User: The target is a CinA C-terminal domain-containing protein: MKKLERLIGKSLREQGLKLALAESCTGGLLSSMITDVAGSSDYFLGSVVAYDNGVKQTELGVKATTLKKYGAVSKETVLEMARGVRKRLQADISAAITGIAGPGGGSHEKPVGLVFIAVSKGRTTEVQRFVFKGGRKSIKKQSAEAALSMLAEALGIKS

The starting nanobody is: EVQLVESGGGLVQPGGSLRLSCAASGFTFNIHRMYWVRQAPGKGLEWVSEIGPFGEEIKYPQSVRGRFTISRDNAKNTLYLQMNSLRPEDTAVYYCAKDPGIYDSDVEDINGLVRGQGTLVTVSS

Here is the predicted structure of the unmutated complex.
Amino acid sequence: MKKLERLIGKSLREQGLKLALAESCTGGLLSSMITDVAGSSDYFLGSVVAYDNGVKQTELGVKATTLKKYGAVSKETVLEMARGVRKRLQADISAAITGIAGPGGGSHEKPVGLVFIAVSKGRTTEVQRFVFKGGRKSIKKQSAEAALSMLAEALGIKS
Amino acid sequence: EVQLVESGGGLVQPGGSLRLSCAASGFTFNIHRMYWVRQAPGKGLEWVSEIGPFGEEIKYPQSVRGRFTISRDNAKNTLYLQMNSLRPEDTAVYYCAKDPGIYDSDVEDINGLVRGQGTLVTVSS
Repeated sequence: MKKLERLIGKSLREQGLKLALAESCTGGLLSSMITDVAGSSDYFLGSVVAYDNGVKQTELGVKATTLKKYGAVSKETVLEMARGVRKRLQADISAAITGIAGPGGGSHEKPVGLVFIAVSKGRTTEVQRFVFKGGRKSIKKQSAEAALSMLAEALGIKS
Repeated sequence: EVQLVESGGGLVQPGGSLRLSCAASGFTFNIHRMYWVRQAPGKGLEWVSEIGPFGEEIKYPQSVRGRFTISRDNAKNTLYLQMNSLRPEDTAVYYCAKDPGIYDSDVEDINGLVRGQGTLVTVSS
């Protein structure tokens, strides 16, 4: 049973809030987990899977200068992804994920498992940095689960 | 509200050891990066250590590397600092801190962290 997803949905409905998501490395997994809850169409507006940098720019408004200076996997990029999808879909709250699921694509400064997650609500955007262990599928799952925890925290759900 | 409560400070002789604890509440501990910082008498805040949300990416400045060990227990919402081979210059108020999580701050420094009230460590003969 996906208890946290149900609690998030209940809270969104009770608060009258609409949710949007921006995903990169998770490929839609977070969106799928949200929609596993029956009735999620009441609060879930949709998502953008912005896997390519061009899509991050055109669909989410991520600045070209942000991508050039900090890269796609960065605090600055995920913040713009979260704000961008919230604005594009006119949501009250958003979450965004960007990271390196592996097995390749890591470096000394940005290792495999590096994931940034943002939640934007009201006038604030919280960003967290994680380095998850495990294989590609495990990193994607941990990323989606961490995003649910951040959404729950932003909604005032106690754990 | 966020609460960080440090404990374990005290008076210890040079070469001694202390273990600091920080009980965290009011936020989801296991998704936040945590820090220890300290303030020696008459000085500014100094970064002492940091640890990622799952115990990853542990970092120390050269002044404490090899002597201090940061750890966390996410099941108990507790952060730890094991301090060995203590020196008089380690005398300070030690604070547990969490990242602020808020982007609107241009402050990417130690002063922007959310910290507790601190616990005094005195290293003296």

Where do they meet?

Expert: The site covers a target strand, T125 to F132, and nearby helix residues including S149, M150 and E153. Numbering runs sequentially along each chain, without an antibody scheme. All structures here are computed, and every binding effect is a prediction rather than a measurement.

User: In CDR3, Y103 rests against target L79 and R83, with a backbone hydrogen bond to T125. What does Y103N do?

Expert: It is predicted to weaken binding greatly. No reliable pose emerges, perhaps because asparagine cannot replace the ring's packing.

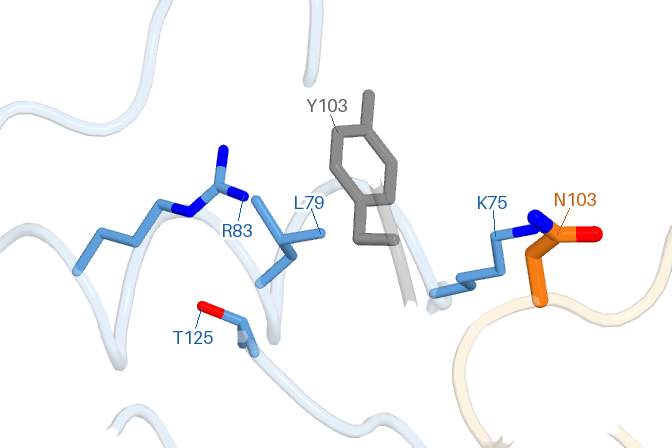
Y103N is overlaid on the starting pose, old side chain gray and new orange, with target K75, L79, R83 and T125 in blue. These views use one predicted model apiece and draw its polar contacts as dashes; the discussion ignores those that don't recur across predictions.

User: And E56S in CDR2? The glutamate touches target V131 and hydrogen-bonds to its backbone.

Expert: Predicted affinity increases, making this mutant the current lead. S56 only grazes V131, while binder E57 gains packing against target R129. Shortening the side chain may let its neighbor settle better.

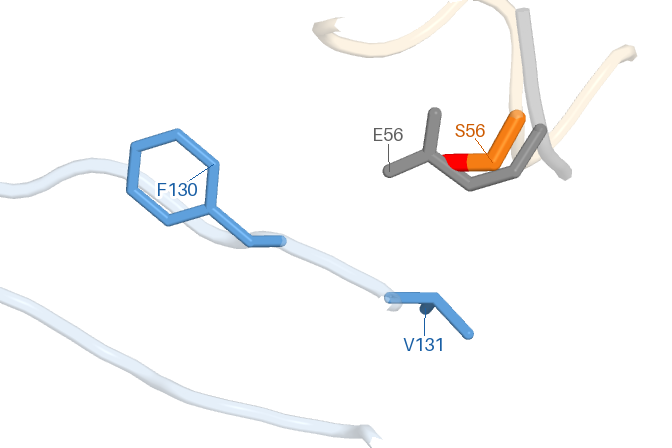
E56S is shown with target F130 and V131.

User: What about F27K with I31M in CDR1? F27 skims target E153, and I31 nestles against target F130, S149 and M150.

Expert: This mutant ranks far worse and has no dependable pose. Disturbed hydrophobic packing is plausible, but either substitution could be responsible.

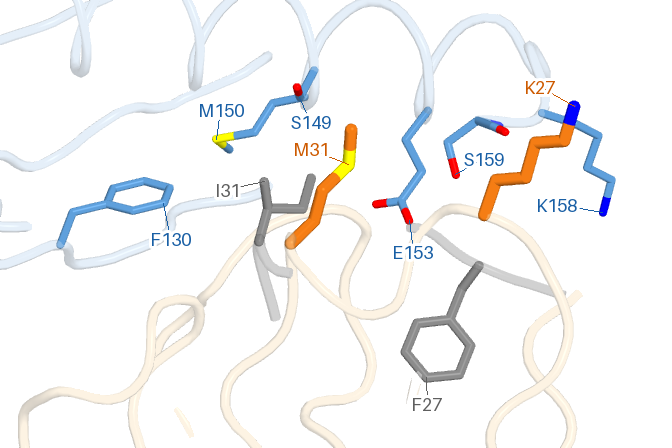
F27K and I31M are overlaid on the earlier pose near target F130, S149, M150 and E153.

User: T28's backbone hydrogen-bonds to target E153, and D99 in CDR3 bonds to target Q128. How does T28N with D99L fare?

Expert: The pair is expected to reduce affinity sharply, and the binder's placement is uncertain. Leucine's side chain cannot hydrogen-bond, which may contribute.

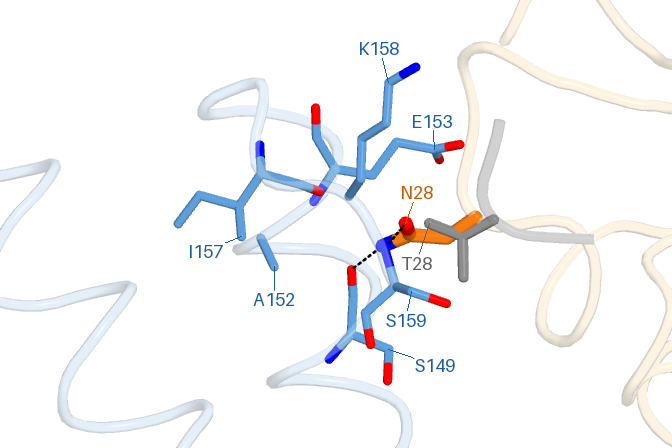
T28N appears near target S149, E153 and S159.

User: G112 in CDR3 has no lasting target contact. Does G112R matter?

Expert: It is predicted to be beneficial and joins E56S in the current lead. Arginine makes no consistent contact either, so the interface does not explain the gain.

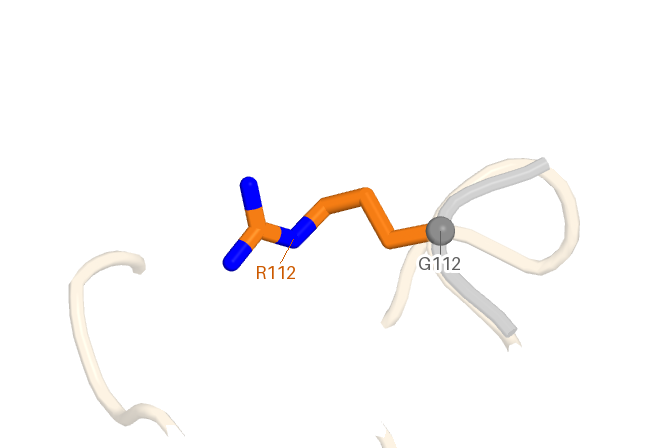
G112R is shown with no target residue close enough to draw.

User: Consider I31V with H32R. I31 sits against target F130, S149 and M150, while H32 hydrogen-bonds to target Q128 and E153.

Expert: Predicted affinity decreases steeply, with no convincing pose. Valine may underfill the patch, or arginine may be too long for histidine's bonds.

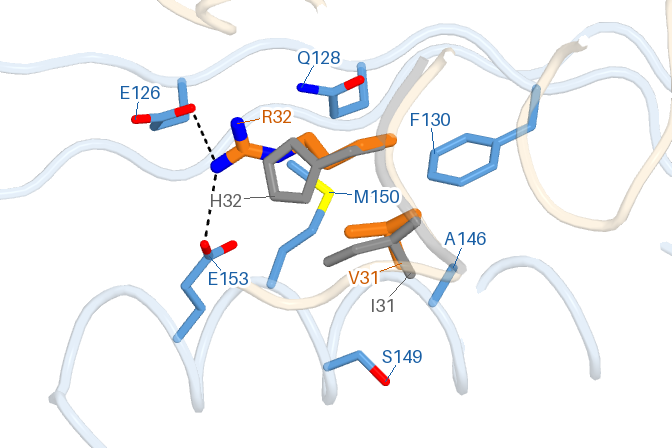
I31V and H32R are shown with target Q128, F130, M150 and E153.

User: What about T28N alone, where the backbone bonds to target E153?

Expert: It ranks worse. N28 keeps that bond, packs against E153, and adds hydrogen bonds to target S159 and the backbone of S149, so the contacts do not explain the loss. The larger drop for the earlier pair suggests D99L contributes there.

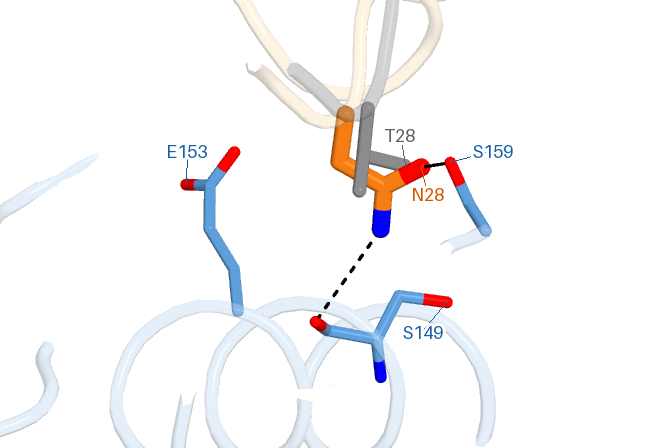
T28N is drawn beside target S149, E153 and S159.

User: In the current lead, S56 grazes target V131, and Y103 lies against target K75, L79 and V127. What happens with S56P and Y103G?

Expert: Together they are predicted to be strongly deleterious. P56 touches target K133, G103 makes only a backbone bond to target T125, and binder E57 loses its packing. Removing the ring and constraining CDR2 could both cost something.

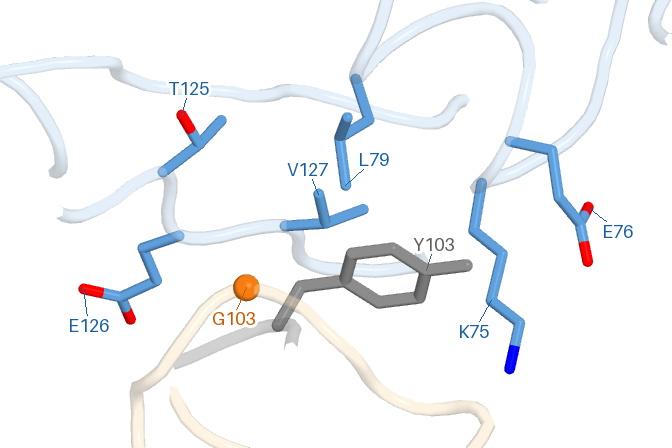
Y103G is shown with target K75, L79, T125 and V127.

User: And I31W with R33N? I31 occupies the target's F130 patch, and R33 hydrogen-bonds to the backbone of target R129.

Expert: The mutant ranks far worse, without a trustworthy pose. Tryptophan may crowd the patch, and asparagine may not reach the strand.

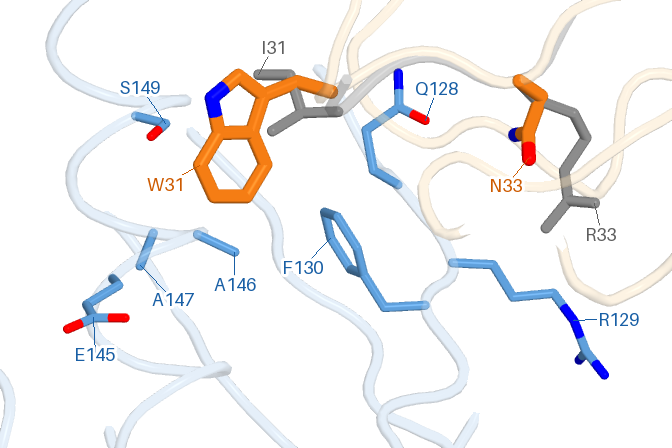
I31W and R33N are overlaid on the earlier pose near target R129, F130, A146 and S149.

User: E57 forms a salt bridge with target R129 and packs against it and V131. What does E57D do?

Expert: It is predicted to weaken binding. D57 keeps the bridge and the V131 contact but loses packing on R129. Binder R33 and S56 gain hydrogen bonds, while binder K59 now lies near the like-charged R129. Glutamate's extra reach probably matters.

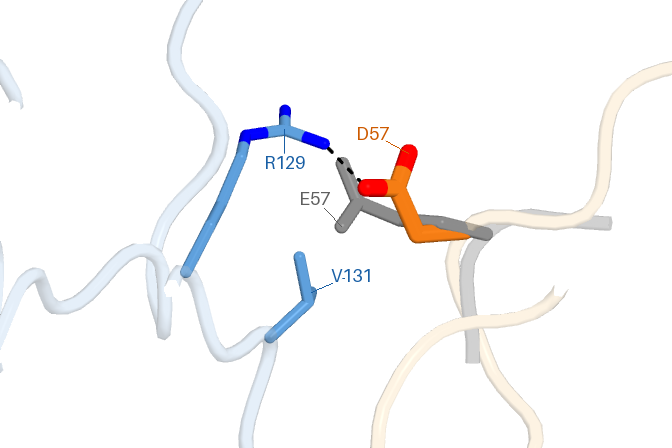
E57D appears with target R129 and V131.

User: How about D99Y, at the hydrogen bond to target Q128?

Expert: Predicted affinity decreases greatly. Y99 holds no stable target contact, and gains elsewhere, including a salt bridge from binder E108 to target K75, apparently cannot compensate.

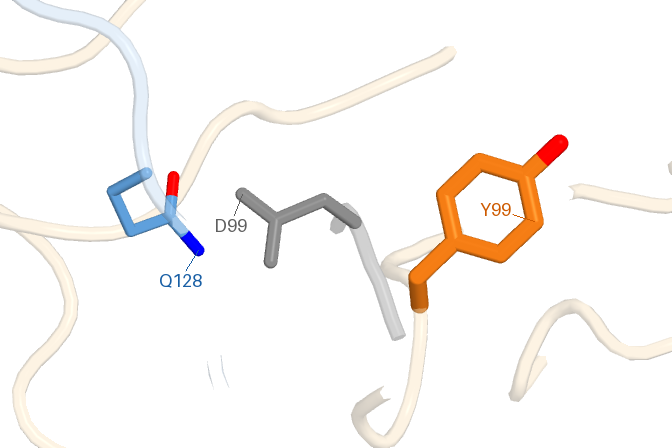
D99Y is shown beside target Q128.

User: D99 bonds to target Q128, while binder D104 has no persistent contact. What about D99N with D104F?

Expert: This combination is expected to reduce affinity severely. No pose is well defined, and the pair alone cannot show which substitution is responsible.

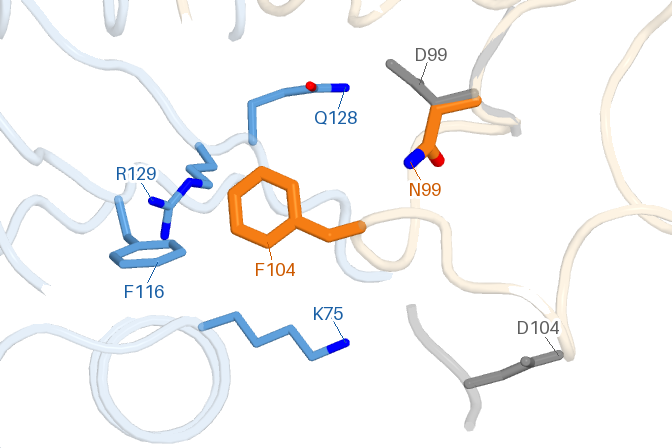
D99N and D104F are overlaid on the earlier pose near target K75, F116, Q128 and R129.

User: And D99N alone, changing just that partner of target Q128?

Expert: It also ranks far worse with no reliable pose, so D104F is not needed for the loss. Asparagine is similar in size, suggesting that aspartate's charge or its pair of acceptor oxygens matters.

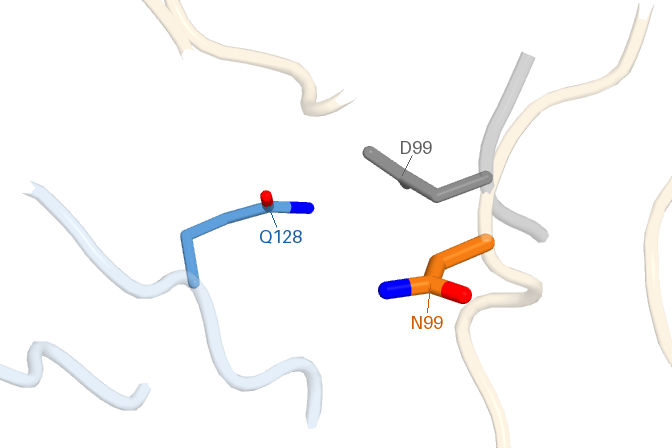
D99N is drawn with target Q128.

User: What does R33Q do, given arginine's bond to the backbone of target R129?

Expert: It is predicted to weaken binding greatly, leaving the pose unresolved. Although glutamine removes a positive charge near R129, arginine's reach and hydrogen bonding seem to count for more.

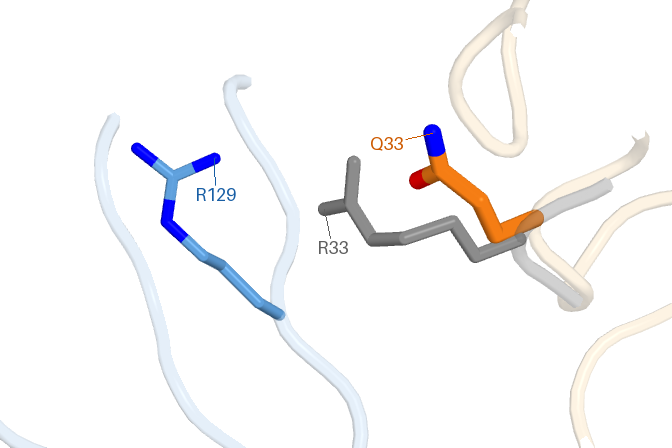
R33Q appears beside target R129.

User: F54 in CDR2 lies against target F130 and F132, and binder D104 lacks a steady partner. How does F54Y with D104V fare?

Expert: The pair is expected to enhance affinity, and both enter the current lead. Y54 keeps the aromatic contacts, while V104 has no steady partner either. Binder Y103 gains backbone hydrogen bonds to target K75 and V127, and binder T28 packs against target E153. CDR3 may sit better, but neither substitution can be credited alone.

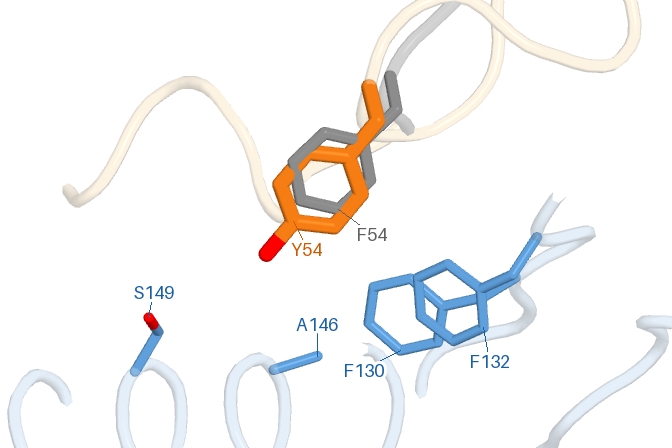
F54Y is shown with target F130, F132, A146 and S149.

User: Neighboring P53 also touches target F130. What about P53Y?

Expert: It is predicted to be strongly deleterious, with no credible pose. Tyrosine may be too bulky, or the loop may need proline's rigidity.

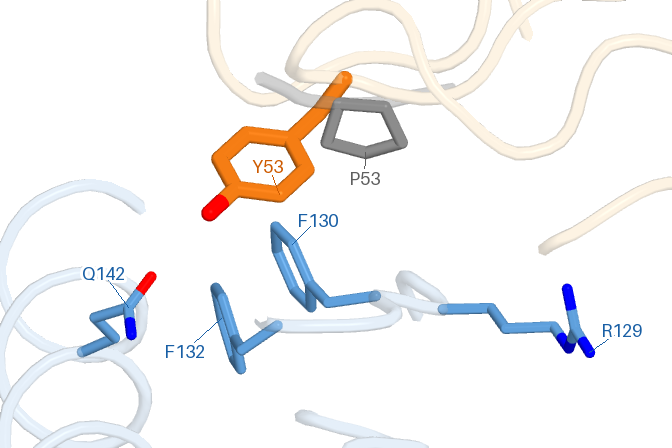
P53Y is drawn near target R129, F130, F132 and Q142.

User: H32 hydrogen-bonds to target Q128 and E153, and binder G101 pairs backbones with target V127. What do H32K and G101K do?

Expert: The mutant ranks far worse. The pose shifts, with K32 forming salt bridges to target E126 and E153 and K101 touching target T124. Binder D99 and Y103 lose their hydrogen bonds, suggesting that the new charge pairs cannot replace the original alignment.

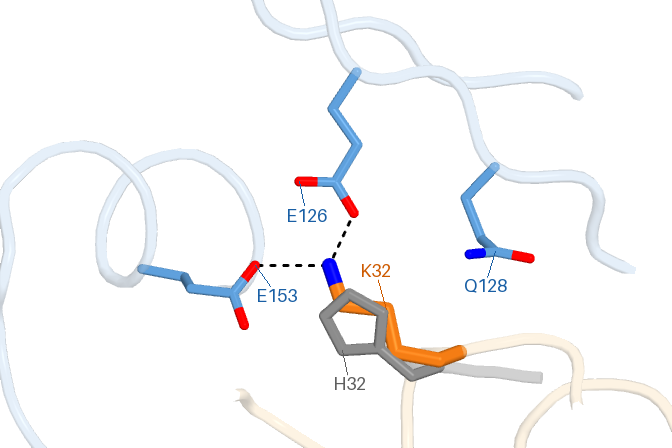
H32K is shown with target E126, Q128 and E153.

User: Which design ranks best overall?

Expert: The current lead, carrying F54Y, E56S, D104V and G112R, ranks far better than the start and has a confidently predicted interface: EVQLVESGGGLVQPGGSLRLSCAASGFTFNIHRMYWVRQAPGKGLEWVSEIGPYGSEIKYPQSVRGRFTISRDNAKNTLYLQMNSLRPEDTAVYYCAKDPGIYVSDVEDINRLVRGQGTLVTVSS

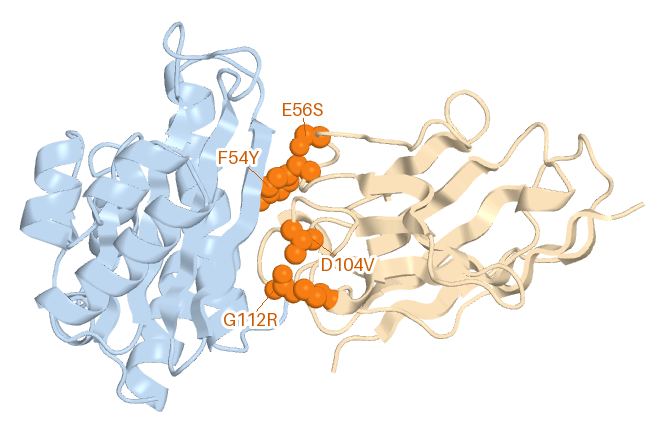
The whole final complex shows the target in pale blue and the binder in pale orange, with substituted side chains as orange spheres.

User: What does this target want from a binder?

Expert: The predictions favor hydrophobic packing around target F130, supplied by binder I31, compact P53 and an aromatic ring at 54. They also favor precise polar partners: H32 for target Q128 and E153, D99 for Q128, long R33 for the backbone of target R129, and E57 for its charge. Threonine is preferred to asparagine at binder position 28.

In CDR3, they favor G101 and Y103 pairing backbones with target V127, with Y103 packing against target F116 and R129 in the final model. The predicted gains come with a small serine at 56, a retained ring at 54 and changes outside steady contact. Avoid replacing D99, shortening R33 or E57, enlarging P53 or removing the ring at 103, and do not assume that extra contacts mean higher predicted affinity.